The target is the Streptomyces killer toxin-like beta/gamma crystallin domain-containing protein.

Target sequence: MFRKFMTAATTLAAASALVVGLPATQASAAAIQKVACKNRTDFLKITSIDPRTPQTCFANAGSMPVGIIGVSHVSSGNNAGYLVYRRILDKNDHRYYFGKWHNKPVNLAGVFRVVIY

Starting minibinder: YELFKELLERRLLGELRSLKERAGNAEIREPIEILIREIRPFFKRIAEASRAFEASNPNGTEFNEERRDKLEARFLRRIKLFFEIFDALRKAVQ

This is the structural model for those sequences.
Amino acid sequence: MFRKFMTAATTLAAASALVVGLPATQASAAAIQKVACKNRTDFLKITSIDPRTPQTCFANAGSMPVGIIGVSHVSSGNNAGYLVYRRILDKNDHRYYFGKWHNKPVNLAGVFRVVIY
Amino acid sequence: YELFKELLERRLLGELRSLKERAGNAEIREPIEILIREIRPFFKRIAEASRAFEASNPNGTEFNEERRDKLEARFLRRIKLFFEIFDALRKAVQ
Repeated sequence: MFRKFMTAATTLAAASALVVGLPATQASAAAIQKVACKNRTDFLKITSIDPRTPQTCFANAGSMPVGIIGVSHVSSGNNAGYLVYRRILDKNDHRYYFGKWHNKPVNLAGVFRVVIY
Repeated sequence: YELFKELLERRLLGELRSLKERAGNAEIREPIEILIREIRPFFKRIAEASRAFEASNPNGTEFNEERRDKLEARFLRRIKLFFEIFDALRKAVQ
């Protein structure tokens, strides 16, 4: 049950099956969420080498946990923020920062959180 | 990090085992079994490389950064290959 998806004040992370250990409470408007990409260029679009989920798009400010393996491209659209990711040969978390209209290939082994300012 | 590798390994193996059970003939089933057998040793090699890198860089920063980047790229290319083979096998099962 997802009592989080109707609140405006807290994270929508509990709504995602991608949440690993951290449900988040929801804002009823303007909360970060996954959206259909639909050829839009204004969303944060993360491209993965996983053929089952080749692209994942995000809209609105906030922070949500994700589990995106093998990120090869980041197109930020009208969004600034950062991704929390891990490298293969490093046990620490790292941040990949992007500004608006950032559009670059990357090589992030696993992305575990998306933050949009 | 070790949790990330475990999750990725389990996901790949789980998907391949499900595909193997749905495969209707041996010509498709055998390549799936071969790929399943290769995944665990590959992830074992990643774990060994990670430990070796930590041992050779006890103070951790900037040392051998280029070598680490090259090795990581090599591992990611192999993971991409696993996904490409999986996708081809998934389409063949349809």

All structures here are computer models, and the effects on binding are predicted from them rather than measured.

The first mutant puts Y1→N, E15→R and F75→M into the starting binder, which serves as the reference. Predicted direction of binding: downward. In the reference, binder Y1 lies against target R86 and I88 through K91, E15 forms a salt bridge with target R52, and F75 rests on target I88 and L89. The mutant cannot be placed reliably, so its contacts are unknown. Losing aromatic rings and putting a positive charge beside R52 could both contribute.

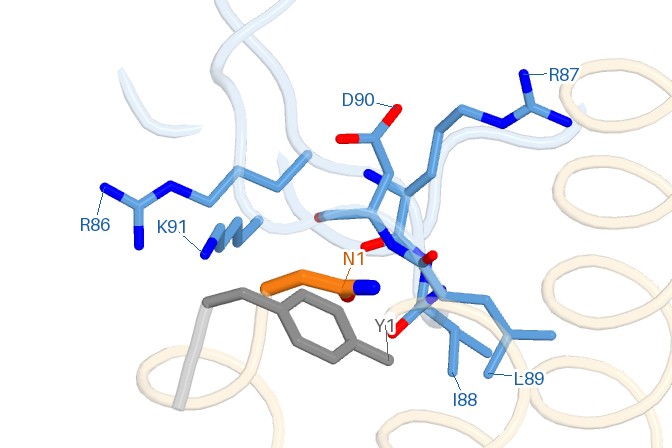
Y1→N overlaid on the reference pose near target R86 through K91, with the old side chain gray, the new one orange and target residues blue. Only one of the repeated predictions is pictured each time, with dashes for its possible hydrogen bonds; the discussion ignores those that don't recur across predictions.

Y1→S, E72→Q and F83→L, compared with the reference, produce looser predicted binding. Binder E72, in helix 3, forms a salt bridge with target R87 and hydrogen bonds to the backbone of I88 and L89. Farther along that helix, F83 covers target I49, D50 and P51. Glutamine cannot keep the salt bridge, but without a dependable model of the complex, the loss cannot be assigned to one edit.

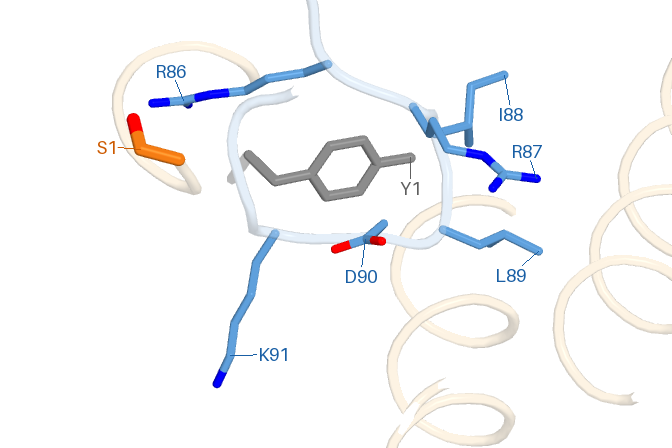
Y1→S overlaid on the reference pose, beside target R86 through K91.

Under F4→I and I79→Y, predicted affinity goes down. Binder F4, in helix 1, sits on a nonpolar patch made of target I69, A109, G110 and F112, while I79 in helix 3 only grazes target I49 and I88. No clear binding mode emerges. Isoleucine may cover the patch less well than phenylalanine, or the tyrosine at 79 may crowd the interface.

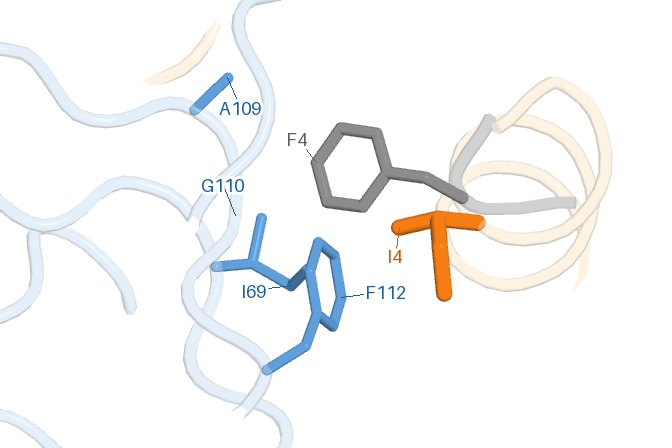
F4→I with target I69, A109, G110 and F112.

For Y1→E, R68→W and L71→E, the predicted direction of binding is downward. Binder R68 and L71, both in helix 3, lean on target L89, and R68 also pairs with target D90. The mutant's placement is uncertain. It plausibly suffers from adding a bulky ring at 68 and bringing acids near both D90 and the nonpolar L89.

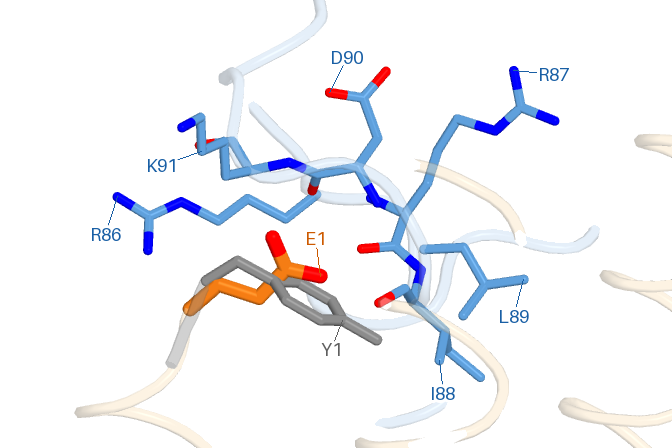
Y1→E superimposed on the reference pose, with target R86 through K91.

Relative to the reference, E15→D, E72→Y and K80→Y give looser modelled binding. Aspartate shortens the binder's reach toward target R52, tyrosine at 72 removes the charge facing target R87, and tyrosine at 80 replaces a flexible chain lying on target I49. Weaker charge pairing is a reasonable guess, though there is no trustworthy pose to check it against.

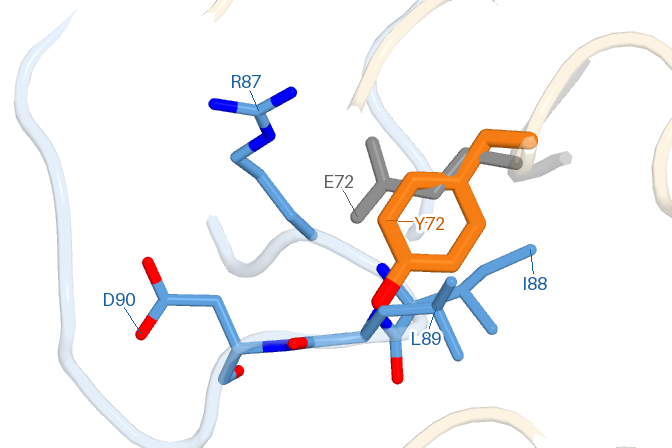
E72→Y overlaid on the reference pose, near target R87, I88, L89 and D90.

With E72→W and F86→D, computed affinity falls. Binder F86, in helix 3, only brushes target R52, whereas E72 is closely engaged with the target loop from R87 to L89. Exchanging that carboxylate for a bulky ring seems the likelier cause, although the model leaves the new contacts unresolved.

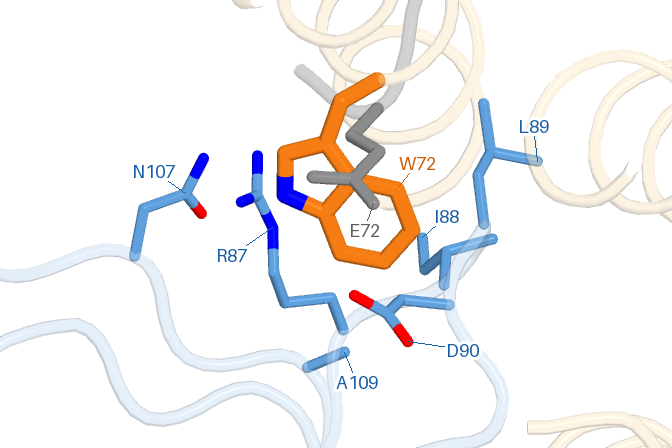
E72→W on the reference pose, with target R87 through D90, N107 and A109.

The next mutant combines Y1→N and E72→I. Predicted effect on binding: downward. Both original binder residues hydrogen bond to the backbone of target I88. Isoleucine has no polar side-chain group, and asparagine offers less packing surface than tyrosine. The mutant finds no convincing position, consistent with a poorer hold on this loop.

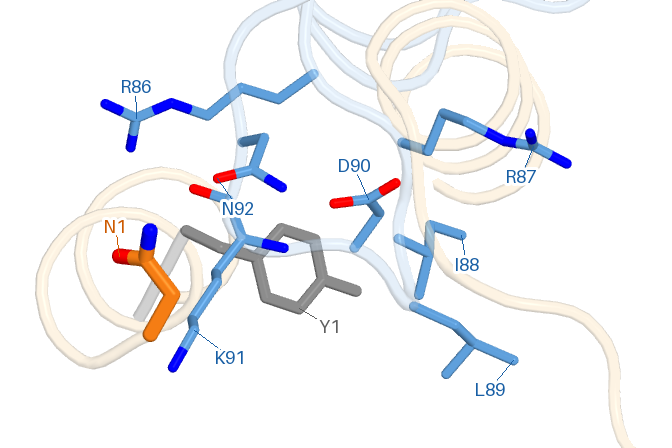
Y1→N on the reference pose, alongside target R86 through N92.

L3→T and F83→L, compared with the reference, produce far tighter predicted binding. Binder L3, in the N-terminal loop, has no lasting contact, while T3 lightly touches target R86 and K91. L83 keeps the packing on target I49 and D50 but leaves P51. Elsewhere, binder E2 gains a backbone hydrogen bond to target R86, and E72 now packs against target I88. Binder R11 loses both its salt bridge to target D50 and its close approach to the like-charged R52, and E65 loses its bridge to target R87.

Threonine may suit its polar neighbours, and the smaller leucine may let helix 3 seat better, but their contributions cannot be separated. This mutant becomes the reference.

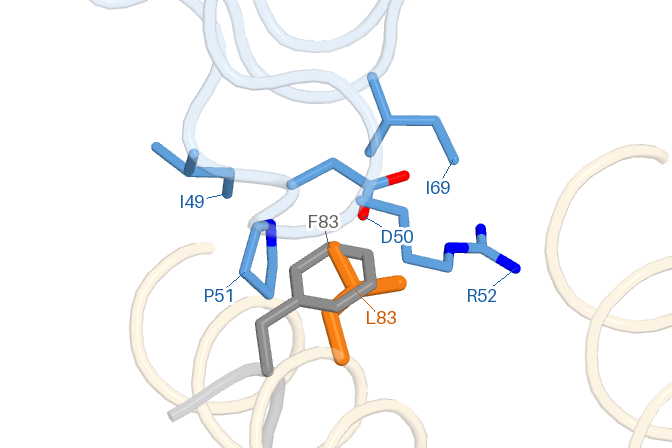
F83→L among target I49, D50, P51, R52 and I69.

Under L71→F and E72→W, predicted affinity drops steeply. In the reference, these neighbouring binder residues both meet target L89, and E72 keeps its salt bridge and hydrogen bonds to the loop. The mutant has no reliable pose. The larger rings probably crowd this site while stripping away its polar bonds.

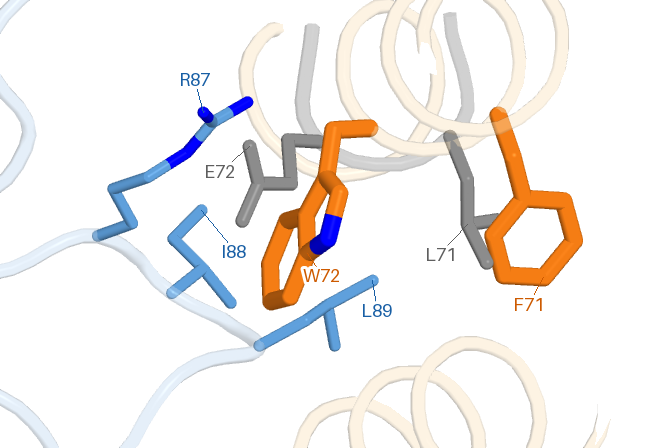
L71→F and E72→W overlaid on the reference pose at target R87, I88 and L89.

For Y1→S, F4→Y and F86→Q, the modelled direction of binding is sharply downward. In this reference, binder Y1 contacts target R86 and the K91 backbone, F4 nestles among target I69, I88, A109 and G110, and F86 rests on target R52. The new contacts cannot be established. Burying a hydroxyl at position 4 could be costly, as could losing the ring at 86.

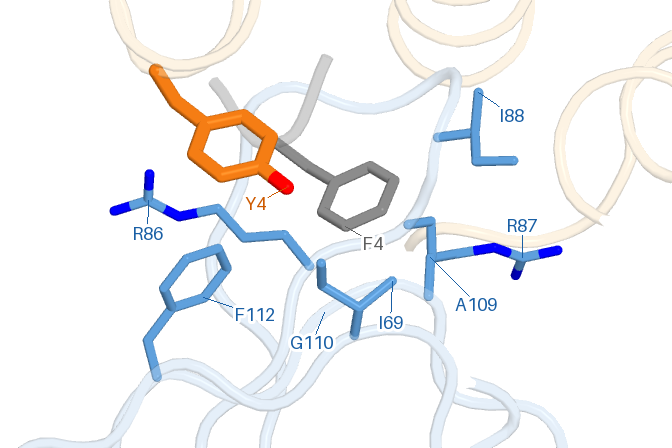
F4→Y on the reference pose, with target I69, R86 through I88, A109, G110 and F112.

Set against the reference, F4→Y and R40→K give much looser predicted binding. Binder R40, in helix 2, makes no consistent contact with the target, and lysine preserves its charge. Suspicion therefore falls on Y4, whose hydroxyl may lack a partner in the nonpolar patch. This remains an inference, since the edits come together and the complex is not modelled with confidence.

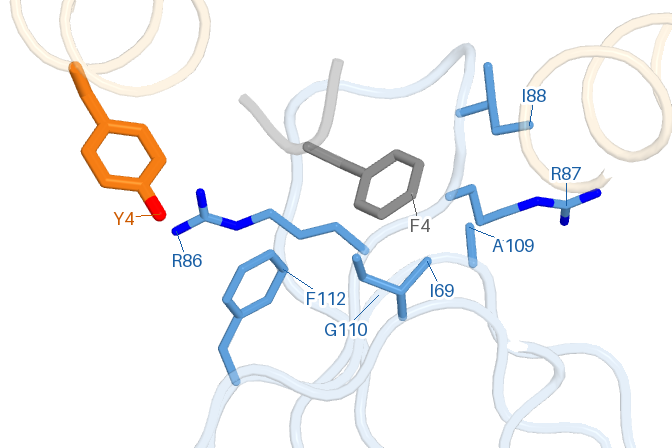
F4→Y superimposed on the reference pose, near target residues including I69, I88, A109 and F112.

Under E2→Q and E84→M, expected affinity holds about steady. Binder position 2 bonds to target R86 through its backbone, which glutamine does just as glutamate does. Position 84, in helix 3, only skims target P51 with either side chain. Binder S50 gains a hydrogen bond to the backbone of target L89, without an evident net benefit. Neither edit is kept.

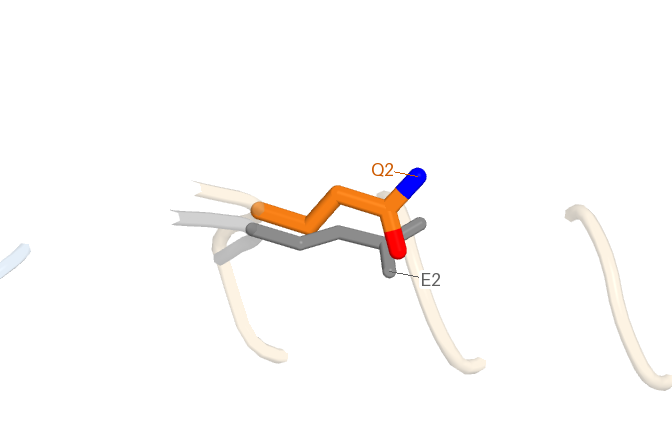
E2→Q with the old binder laid onto the new pose, and no target residue close enough to draw.

For E72→S, K80→L and D87→W, the predicted direction of binding is steeply downward. Serine is uncharged and probably too short to replace binder E72 at the target loop from R87 to L89. The other edits, also in helix 3, remove the charges of binder K80, which lies on target I49, and binder D87, which meets target P51 and R52. No dependable pose shows which matters most, and the reference stays as it is.

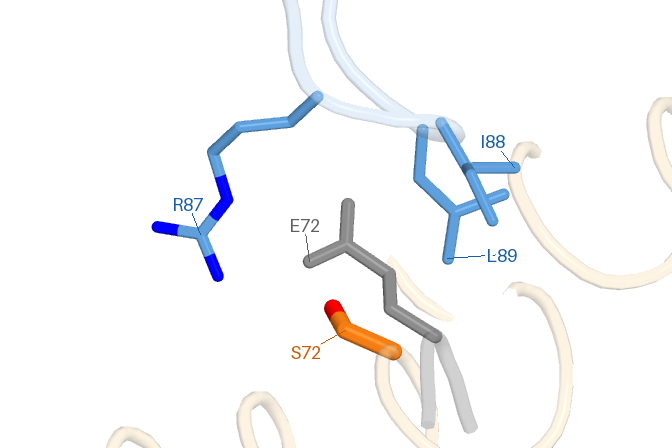
E72→S overlaid on the reference pose, with target R87, I88 and L89.

R68→Q and D87→H, compared with the reference, produce tighter predicted binding. Binder R68 lies against target R87 and L89, bringing positive charges together. Q68 stays on R87 without that repulsion, which may explain the gain. At the other end of helix 3, binder D87 contacts target P51 and R52, while H87 keeps only P51. Binder F53 also picks up target D90, and binder R11 and R90 come near the like-charged target R52. The contact changes are thus mixed, and neither edit is tested alone. Both go into the new reference.

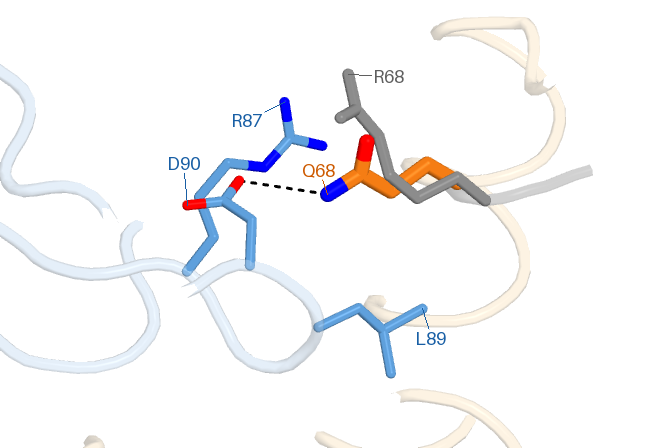
R68→Q beside target R87, L89 and D90.

Under Y1→D and E72→Q, predicted affinity goes down. Binder Y1 contacts target R86, K91 and D93, whereas D1 hardly reaches K91. Q72 still touches target R87 and bonds to the I88 backbone, but it loses the salt bridge and the packing on I88 and L89, and trades the L89 backbone bond for one to N107. The binder shifts: T3 and F4 gain contacts around target D90, while L7 leaves target F112 and F53 leaves target L89 and D90. The charge at 72 may help hold the interface in register, although D1 could also drive the shift.

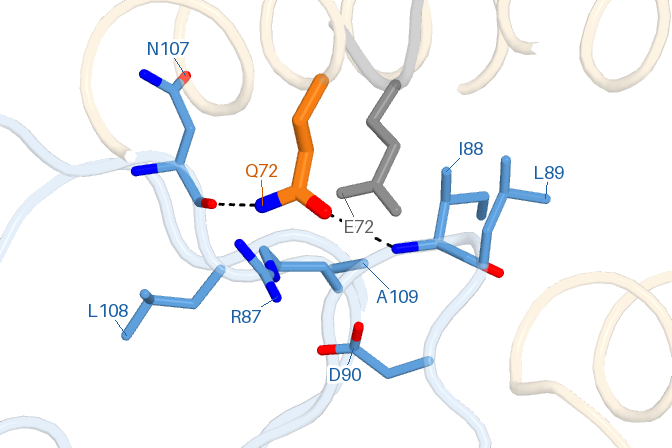
E72→Q with target R87 through D90 and N107 through A109.

For Y1→Q, K5→A and E65→Q, the predicted direction of binding is upward. Binder Q1 gives up the tyrosine's contacts, and A5 drops the lysine's glancing touch on target I88. Binder E65, whose salt bridge to target R87 is present again in the reference, becomes a glutamine that only grazes it. These lost contacts do not explain the gain, but they suggest that Y1 and the E65 bridge are dispensable. All three edits are kept.

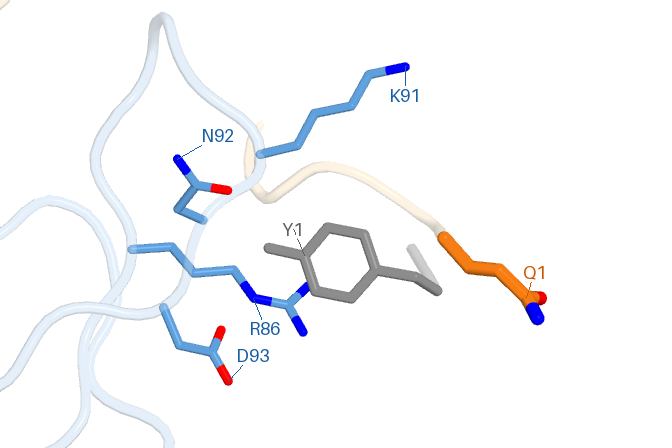
Y1→Q near target R86, K91, N92 and D93.

This last mutant is the best design overall, with a confidently modelled interface and far better predicted binding than the start. It carries Y1→Q, L3→T, K5→A, E65→Q, R68→Q, F83→L and D87→H.

Final sequence: QETFAELLERRLLGELRSLKERAGNAEIREPIEILIREIRPFFKRIAEASRAFEASNPNGTEFNQERQDKLEARFLRRIKLFLEIFHALRKAVQ

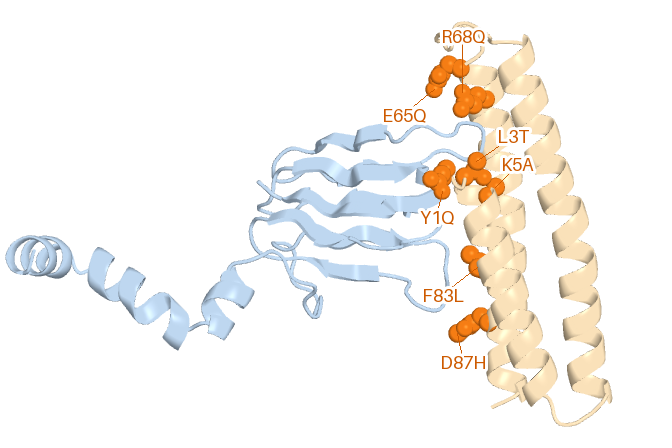
The whole final complex, with the target pale blue, the binder pale orange and side chains that differ from the start as orange spheres.

The predictions favor a binder that grips the target loop from R87 to L89. Binder E72 pairs with R87 and bonds to the loop backbone, D69 adds a salt bridge, and S50 bonds to the L89 backbone. Nonpolar binder residues I46, F53, L71, F75 and L76 surround target I88 and L89. The models also favor phenylalanine at binder position 4 against target A109, G110 and F112, with binder L7 and L8 alongside. Toward target I49 through R52, the favored combination is binder K80, L83 and H87 for packing, with an acid at 15 facing R52. A neutral polar residue appears to suit position 68, beside target R87, and threonine seems to suit position 3, while position 1 need not be aromatic.

The main things to avoid are replacing E72, even with glutamine, and exchanging F4 for isoleucine or tyrosine. Every mutant that does so has weaker predicted binding, although each also carries other edits.